Biochemist: The target is a MinD-like ATPase involved in chromosome partitioning or flagellar assembly, from Micromonosporaceae.

Target sequence: MSRPTPPLAGPTPQRRTAPRARGIATLTPGSGSARITDERAFSTTAGSPSGPPRVVAFVAGNGGVGTTSTATAVALTLATLLPGQVALADTGTATASLAVRLGGSTGVDSMAVASRGNEPVVVAGVTVVDGAPWETPLSRPALARIVADLREEHHYTLLDVGNDASDVGHGALARADRIVVVTTPAPDAVAAAGRTLHRVRALDQDRVRNVVFALVDLPGGGWRHRWGRAQPQIPDVDRSTVIDVPWEPTLSAGVPVDLHRMHRRSRAALLRLAAVGCAD

Starting minibinder: MSYEAQVYNLYMNFLKDILLIMEDGVLSGDKEGSRKAVIKSTDDFIKELNKIYDENKDKLSEEQKKDYKELLESVKMTKEKVDKNHFNQ

Co-folded model of the target and the binder:
């Protein structure tokens, strides 16, 4: 599926057409109802930060919805735009290395950072902290110190929280400035996002209004896999806080994320997610 | 636009609508209003899905017809759970 960037043509009756590189109006950063439809505007928003450093939590209601893949891909996208200013941390117990997902060797885990003062590794322009060993789970105060230290040195600190509903997971959400809720395009997975929304409400009701959804099309849907590969870009919906990420092989579990091998529409979706979910 | 593109876009927009209905429901605390809005959005999706299917069915492969039936059944089962109010809480 190698196409030039088509206009975003939508079958949805209330839909405006897709963004085009040519002549599409640039969205104003910070407008709550403005659409971000221009890749250049997204790059400017995410690559020219003007506010304080941002902590962004990536969370889900279920496991297996692509939270790690999404956070990793967004970290790589941001690192392309703002080298040396992106951190990515697994806030939980390691199941797989984030450093490996970035394309490197196994990195330094959060307990090594918190207890022994080890330096996090840098992979592909991203400072990365792997999850704690299962026998020594990270405490909430240790997480707080790691996040604070990363925030001091990076404009973007991305937290891979996943579906962790423990005290540590709550601590990660409490420290985030922005929350990205990740789900797959299945009715049950979408319903599970409701549990995450309730967790956000428990922290601060106003933050529920500022959640960004990433609707990530992972393999295993059968007809969605076949149809998504053939589809043009999904047309704009007047819901700029729900970002579609189409099926992309490099987002599959067990495969290092590689922006260079992604379809252009997938990179555009991730850029949009980075701008809307992290920078705006 | 092809049949598959129409169905895919309709489905993805339906799921986005559900996410936003749930967000509004959590903000307002109106669980019954959210349940009714989900039911209505689901009914609207089914109506439009059936319209697209009927307009194209003479041209569809057996695989495409099977995909339609599976999608429709999945959505109807989800609607039944929401309608009974057993799985929203």

Structural biologist: All structures and binding outcomes here are computed, not measured.

Biochemist: What does Y8K/I18M/L27E do in the binder's first helix?

Structural biologist: Predicted affinity falls sharply, so the start remains the parent sequence. K8 loses tyrosine's hydrogen bond to target D217, M18 leaves target V190, and E27 gives up leucine's hold on target Q205, V208 and R209. The binder also shifts, so no single loss can be blamed.

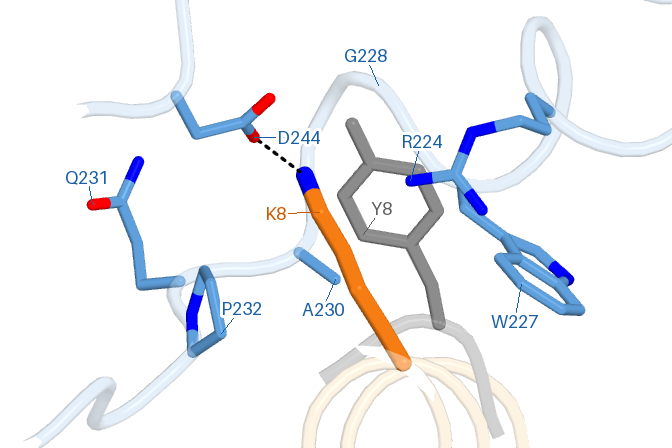
Y8K near target W227, G228 and Q231, with the old side chain gray, the new one orange and target residues blue. Only one of the repeated predictions is pictured each time, with dashes for its possible hydrogen bonds; a bond that most other predictions lack is treated as absent in the text.

Biochemist: And N85D, in the third helix?

Structural biologist: It is computed to be favorable and becomes the parent sequence. Asparagine has no lasting partner, whereas aspartate forms a salt bridge with target R195. That charge pairing probably explains the gain, though the binder also repositions.

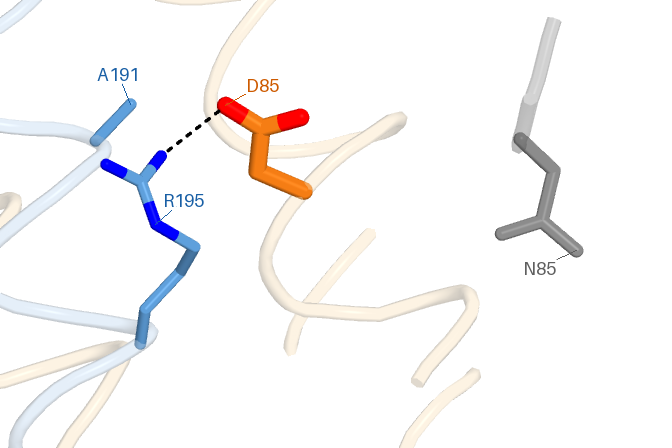
N85D beside target A191 and R195, with the old binder overlaid on the new pose.

Biochemist: What about E23L/V26I in the first helix with K81L in the third?

Structural biologist: Computed binding goes up, and all three carry forward. E23 lies against target F213, while L23 also reaches L197 and V208, a hydrophobic patch that should suit leucine better than a charge. I26 adds target L197 and H198 to valine's contacts. L81 stays against target P187 and D188 but loses lysine's salt bridge. The credit belongs to the set.

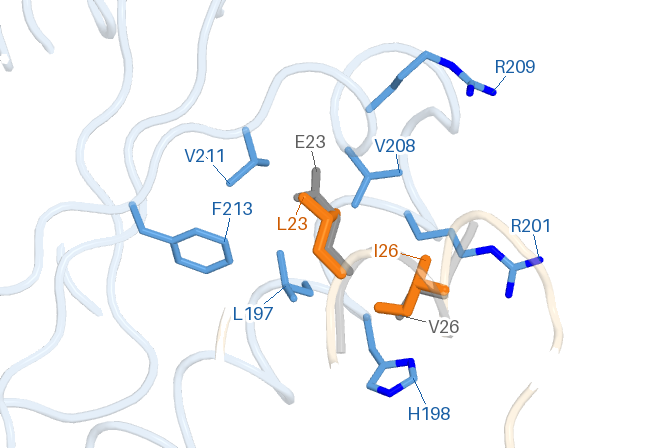
E23L and V26I among target L197, H198, V208 and F213.

Biochemist: How does L20V fare in the first helix?

Structural biologist: Predicted affinity is essentially level, and the parent sequence stays. Leucine rests on target R239 and V242, while the shorter valine only grazes this region. Binder L19 picks up V242, which may compensate.

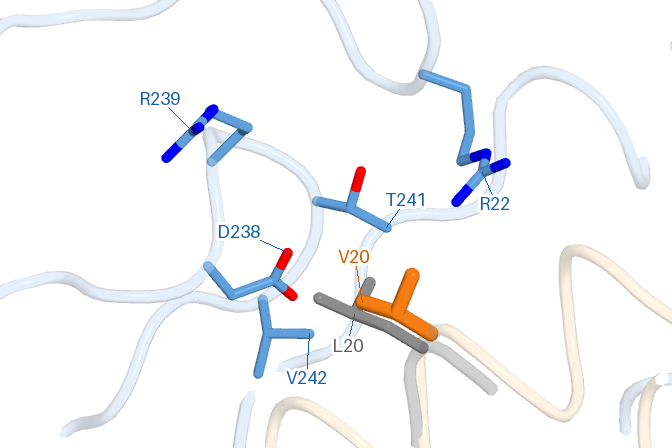
L20V near target R239, T241 and V242.

Biochemist: Next is L19M/E63L/L72I, spanning the first and third helices.

Structural biologist: It is predicted to destabilize the complex greatly and is dropped. M19 keeps leucine's contacts with target T183 and F213 and adds L215, but binder L15 loses L215 as the pose moves. L63 forfeits the salt bridge to target R226, and neither residue at 72 engages the target. Methionine may fit differently from branched leucine, but its effect is not isolated.

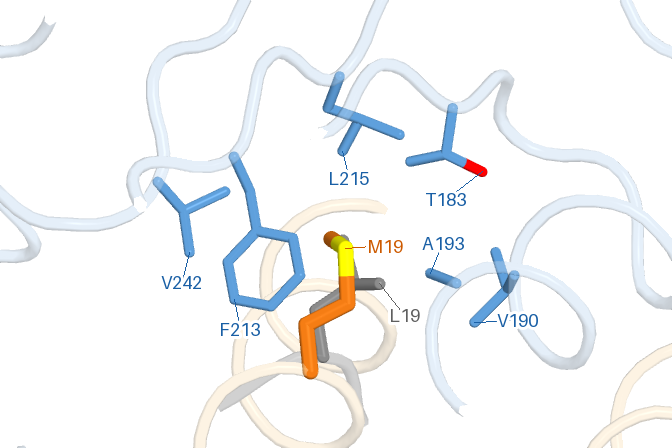
L19M near target T183, F213 and L215.

Biochemist: What happens with D67H/L71H/D85Q, all in the third helix?

Structural biologist: It comes out about even in the prediction and is not kept. H67 still touches target R226 but without a salt bridge, H71 leaves target W223, and Q85 hydrogen-bonds to target R195 in place of the charge pair. The contacts don't explain why these losses cost so little.

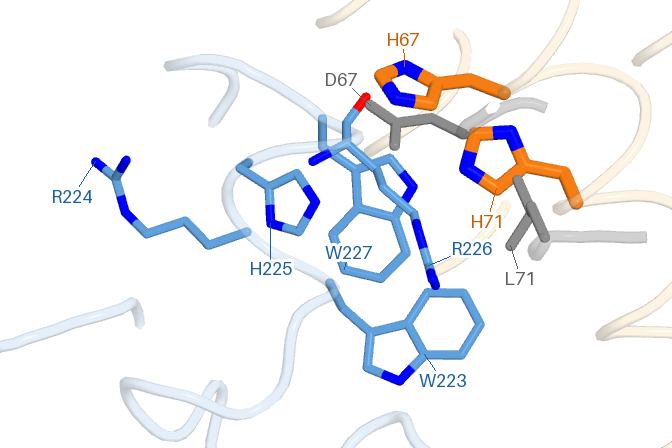
D67H and L71H near target W223, R226 and W227.

Biochemist: And Q89Y, in the binder's terminal loop?

Structural biologist: Computed binding hardly moves, so Q89 stays. Glutamine and tyrosine both lie against target H198, and the ring finds no additional partner.

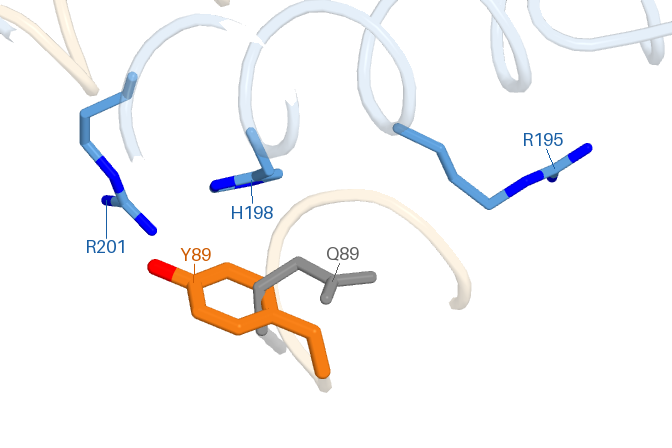
Q89Y near target R195, H198 and R201.

Biochemist: What does N13Q/L27R in the first helix do alongside E70A in the third?

Structural biologist: The prediction is a tie, leaving the parent sequence in place. Q13 loses asparagine's contact with target R239, and position 70 remains marginal. R27 preserves leucine's packing on target V208 and R209 and hydrogen-bonds to their backbone. Arginine's long hydrocarbon stem may stand in for leucine.

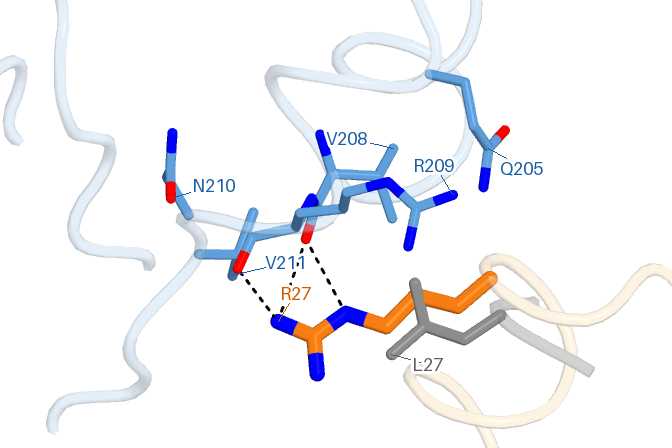
L27R beside target V208 and R209.

Biochemist: How about E4P/I26L in the first helix, plus E63I?

Structural biologist: Predicted affinity holds steady, and the edits are set aside. P4 trades target W227 for A230. L26 retains target L197 but loses H198, R201 and V208. I63 abandons the salt bridge with target R226, suggesting that this bridge alone does not account for the drop with L19M/E63L/L72I.

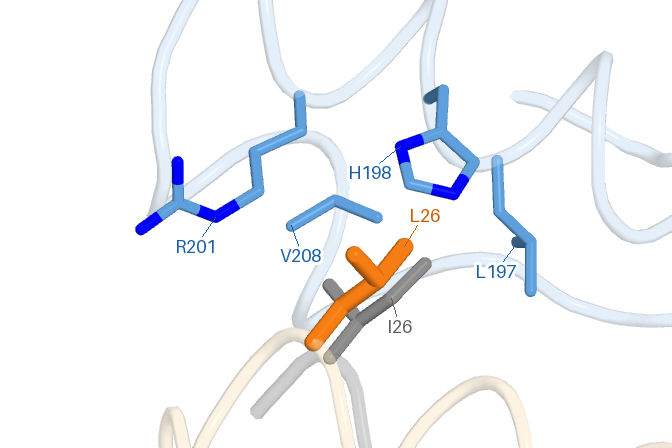
I26L near target L197, H198, R201 and V208.

Biochemist: And L19Y/L23K/L72E?

Structural biologist: That is computed to be strongly unfavorable and is discarded. The model cannot place this binder reliably, so the new contacts are unknown. In the parent sequence, L19 and L23 both meet target F213, while L72 has no stable partner. A bulky polar ring and a charge plausibly suit that hydrophobic surface poorly.

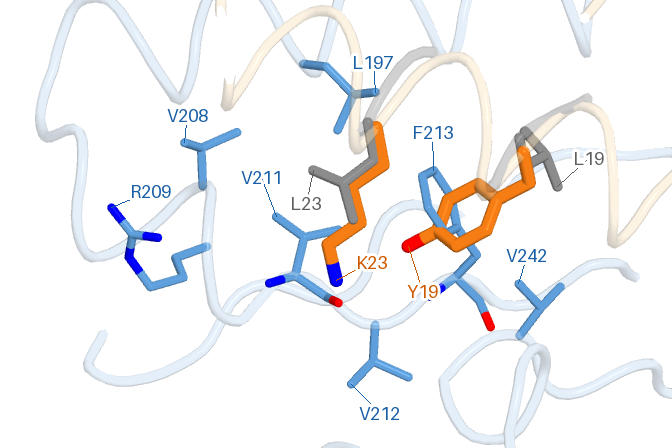
L23K and L19Y near target L197, V208 and F213, with the variant overlaid on the earlier design's pose.

Biochemist: What comes of Y8R/L19F/L27K?

Structural biologist: It comes out far behind in the prediction and is not adopted. R8 turns the hydrogen bond with target D217 into a salt bridge but leaves W227, which binder Y3 and V7 also lose. F19 adds target A193 to leucine's contacts, while K27 loses target V208 and only brushes R209. The pose shifts, perhaps to accommodate the larger ring, though any of the edits could be responsible.

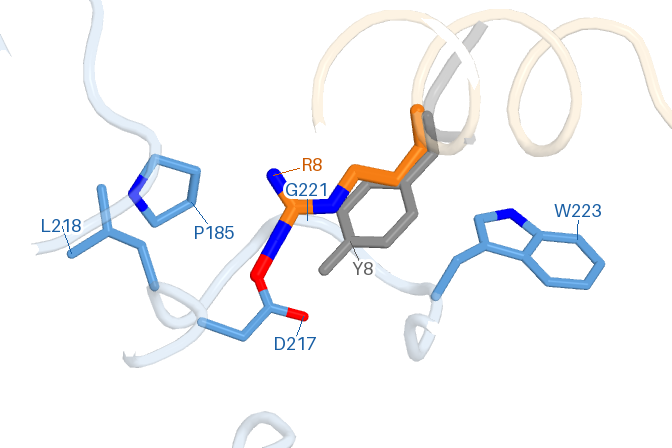
Y8R near target P185, D217 and W223, with the old binder overlaid on the new pose.

Biochemist: What about larger side chains, I26W with E70Y/S74M in the third helix?

Structural biologist: Computed binding goes down, so the parent sequence stands. Y70 and M74 make firmer contact with target W223 and P187, respectively. W26 gains a backbone hydrogen bond to target R201 but loses V208, and binder H86 loses target G194. Tryptophan may crowd this area, although the round cannot establish that.

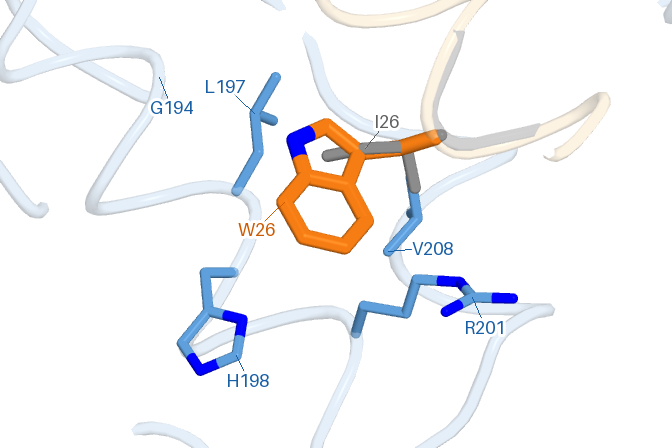
I26W near target L197, H198 and R201, with the old binder overlaid on the new pose.

Biochemist: And E70R alone?

Structural biologist: Predicted affinity is about the same, and E70 remains. Glutamate only skims target R226 and arginine has no consistent partner, so reversing the charge seems to matter little at this edge.

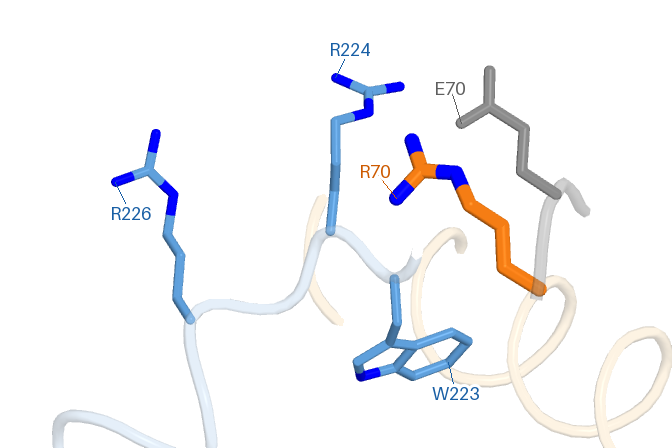
E70R near target W223, R224 and R226.

Biochemist: How does D67E compare?

Structural biologist: It is computed to be neutral and is not kept. The longer acid preserves the salt bridge to target R226 and the contact with W227. Binder Y8 loses its hydrogen bond to target D217 without evident cost.

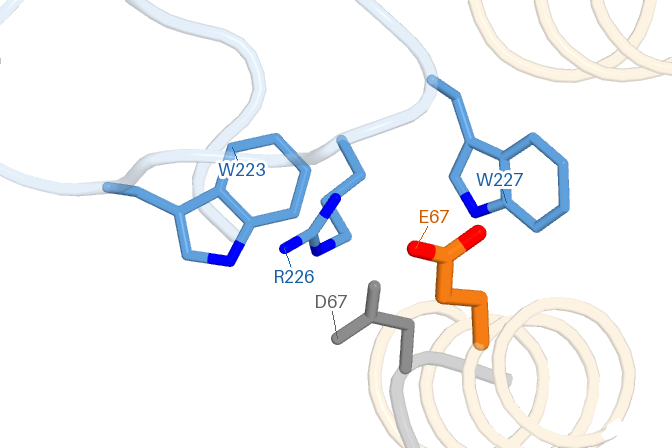
D67E beside target R226 and W227.

Biochemist: What does N9H/I26S in the first helix do with D85N?

Structural biologist: Predicted affinity falls steeply, and the parent sequence is retained. Position 9 is peripheral with either residue. Small, polar S26 surrenders isoleucine's packing on target L197, H198 and V208, barely reaching R201. N85 loses the salt bridge to target R195, undoing the earlier favorable edit. Both losses probably contribute.

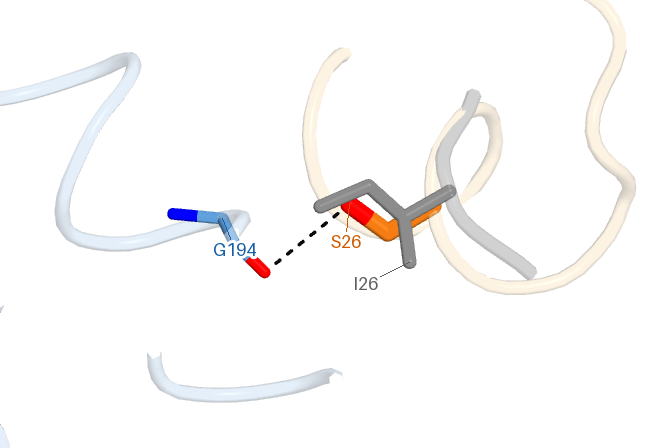
I26S near target G194, with the old binder overlaid on the new pose.

Biochemist: And I26V with K79P/H86F in the third helix?

Structural biologist: This is predicted to stabilize the complex and becomes the parent sequence. V26, the starting residue, keeps target R201 and V208 but releases L197 and H198. Position 79 makes no sustained target contact either way. F86 loses histidine's side-chain hydrogen bond to target H198 but retains the backbone one and the packing on G194 and H198. As the pose adjusts, binder L15 gains target P187 and V190 and loses L215. The contacts don't identify which edit helps, and proline usually strains a helix.

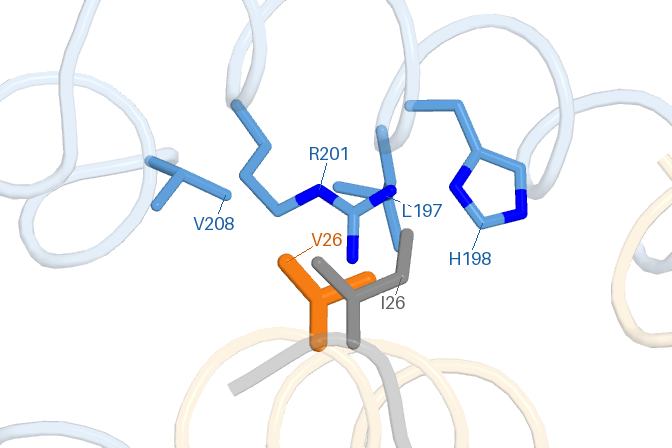
I26V near target L197, H198, R201 and V208.

Biochemist: What about Y8V?

Structural biologist: Computed binding is little changed, so Y8 stays. Tyrosine now lies on target G228 and Q231, while valine contacts W223, W227 and A230. An aromatic ring appears dispensable here.

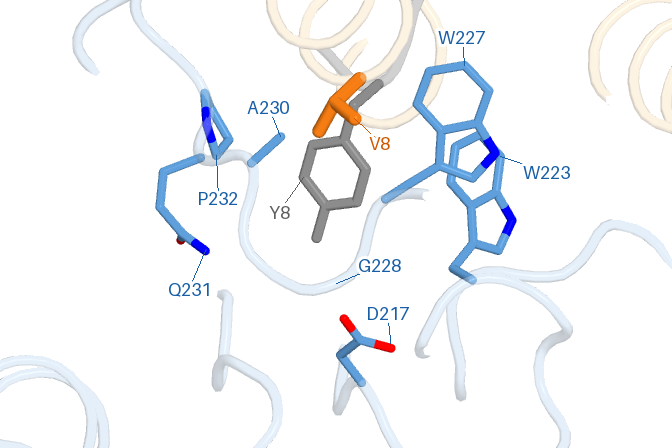
Y8V near target W223, W227, G228 and Q231.

Biochemist: Which design is best overall?

Structural biologist: The one carrying E23L/K79P/K81L/N85D/H86F, which comes out far ahead of the start in the prediction, with a confidently modelled interface.

Final sequence: MSYEAQVYNLYMNFLKDILLIMLDGVLSGDKEGSRKAVIKSTDDFIKELNKIYDENKDKLSEEQKKDYKELLESVKMTPELVDKDFFNQ

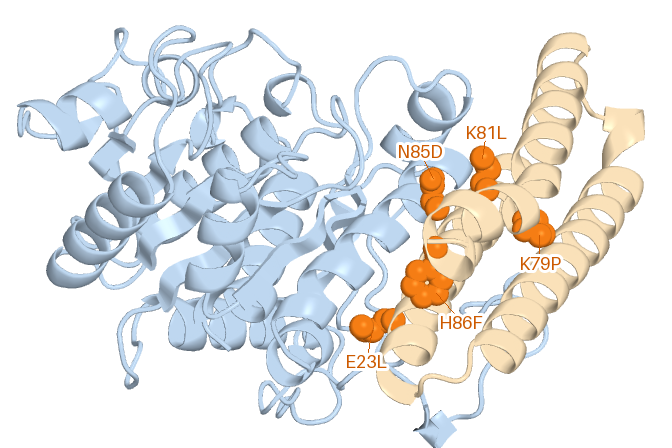
The final complex, with the target pale blue, the binder pale orange and side chains that differ from the start as orange spheres.

Biochemist: So what does this target want from a binder?

Structural biologist: The predictions favor a hydrophobic face along the first helix. Binder L15, I18, L19 and M22 gather around target V190, while L19 and L23 cover F213. Position 26 suits a modest aliphatic side chain, valine, isoleucine or leucine, and position 27 one that maintains contact with target V208 and R209. Binder Y11 hydrogen-bonds to the backbone of target P185, and K16 pairs with target D244, though neither is varied.

On the third helix, the clearest predicted gain is aspartate at 85 opposite target R195. L81 on target P187 and F86 on target H198 belong to favorable sets, without individual proof. The salt bridges to target R226 seem less important, and positions 20, 70 and 89 tolerate the substitutions tried.

The predictions argue against replacing L19, since methionine, tyrosine and phenylalanine all appear in strongly unfavorable rounds. They also caution against positive charge at 8 or 23, serine or tryptophan at 26, and glutamate or lysine at 27. Each of those warnings comes from combined edits, so it remains an inference.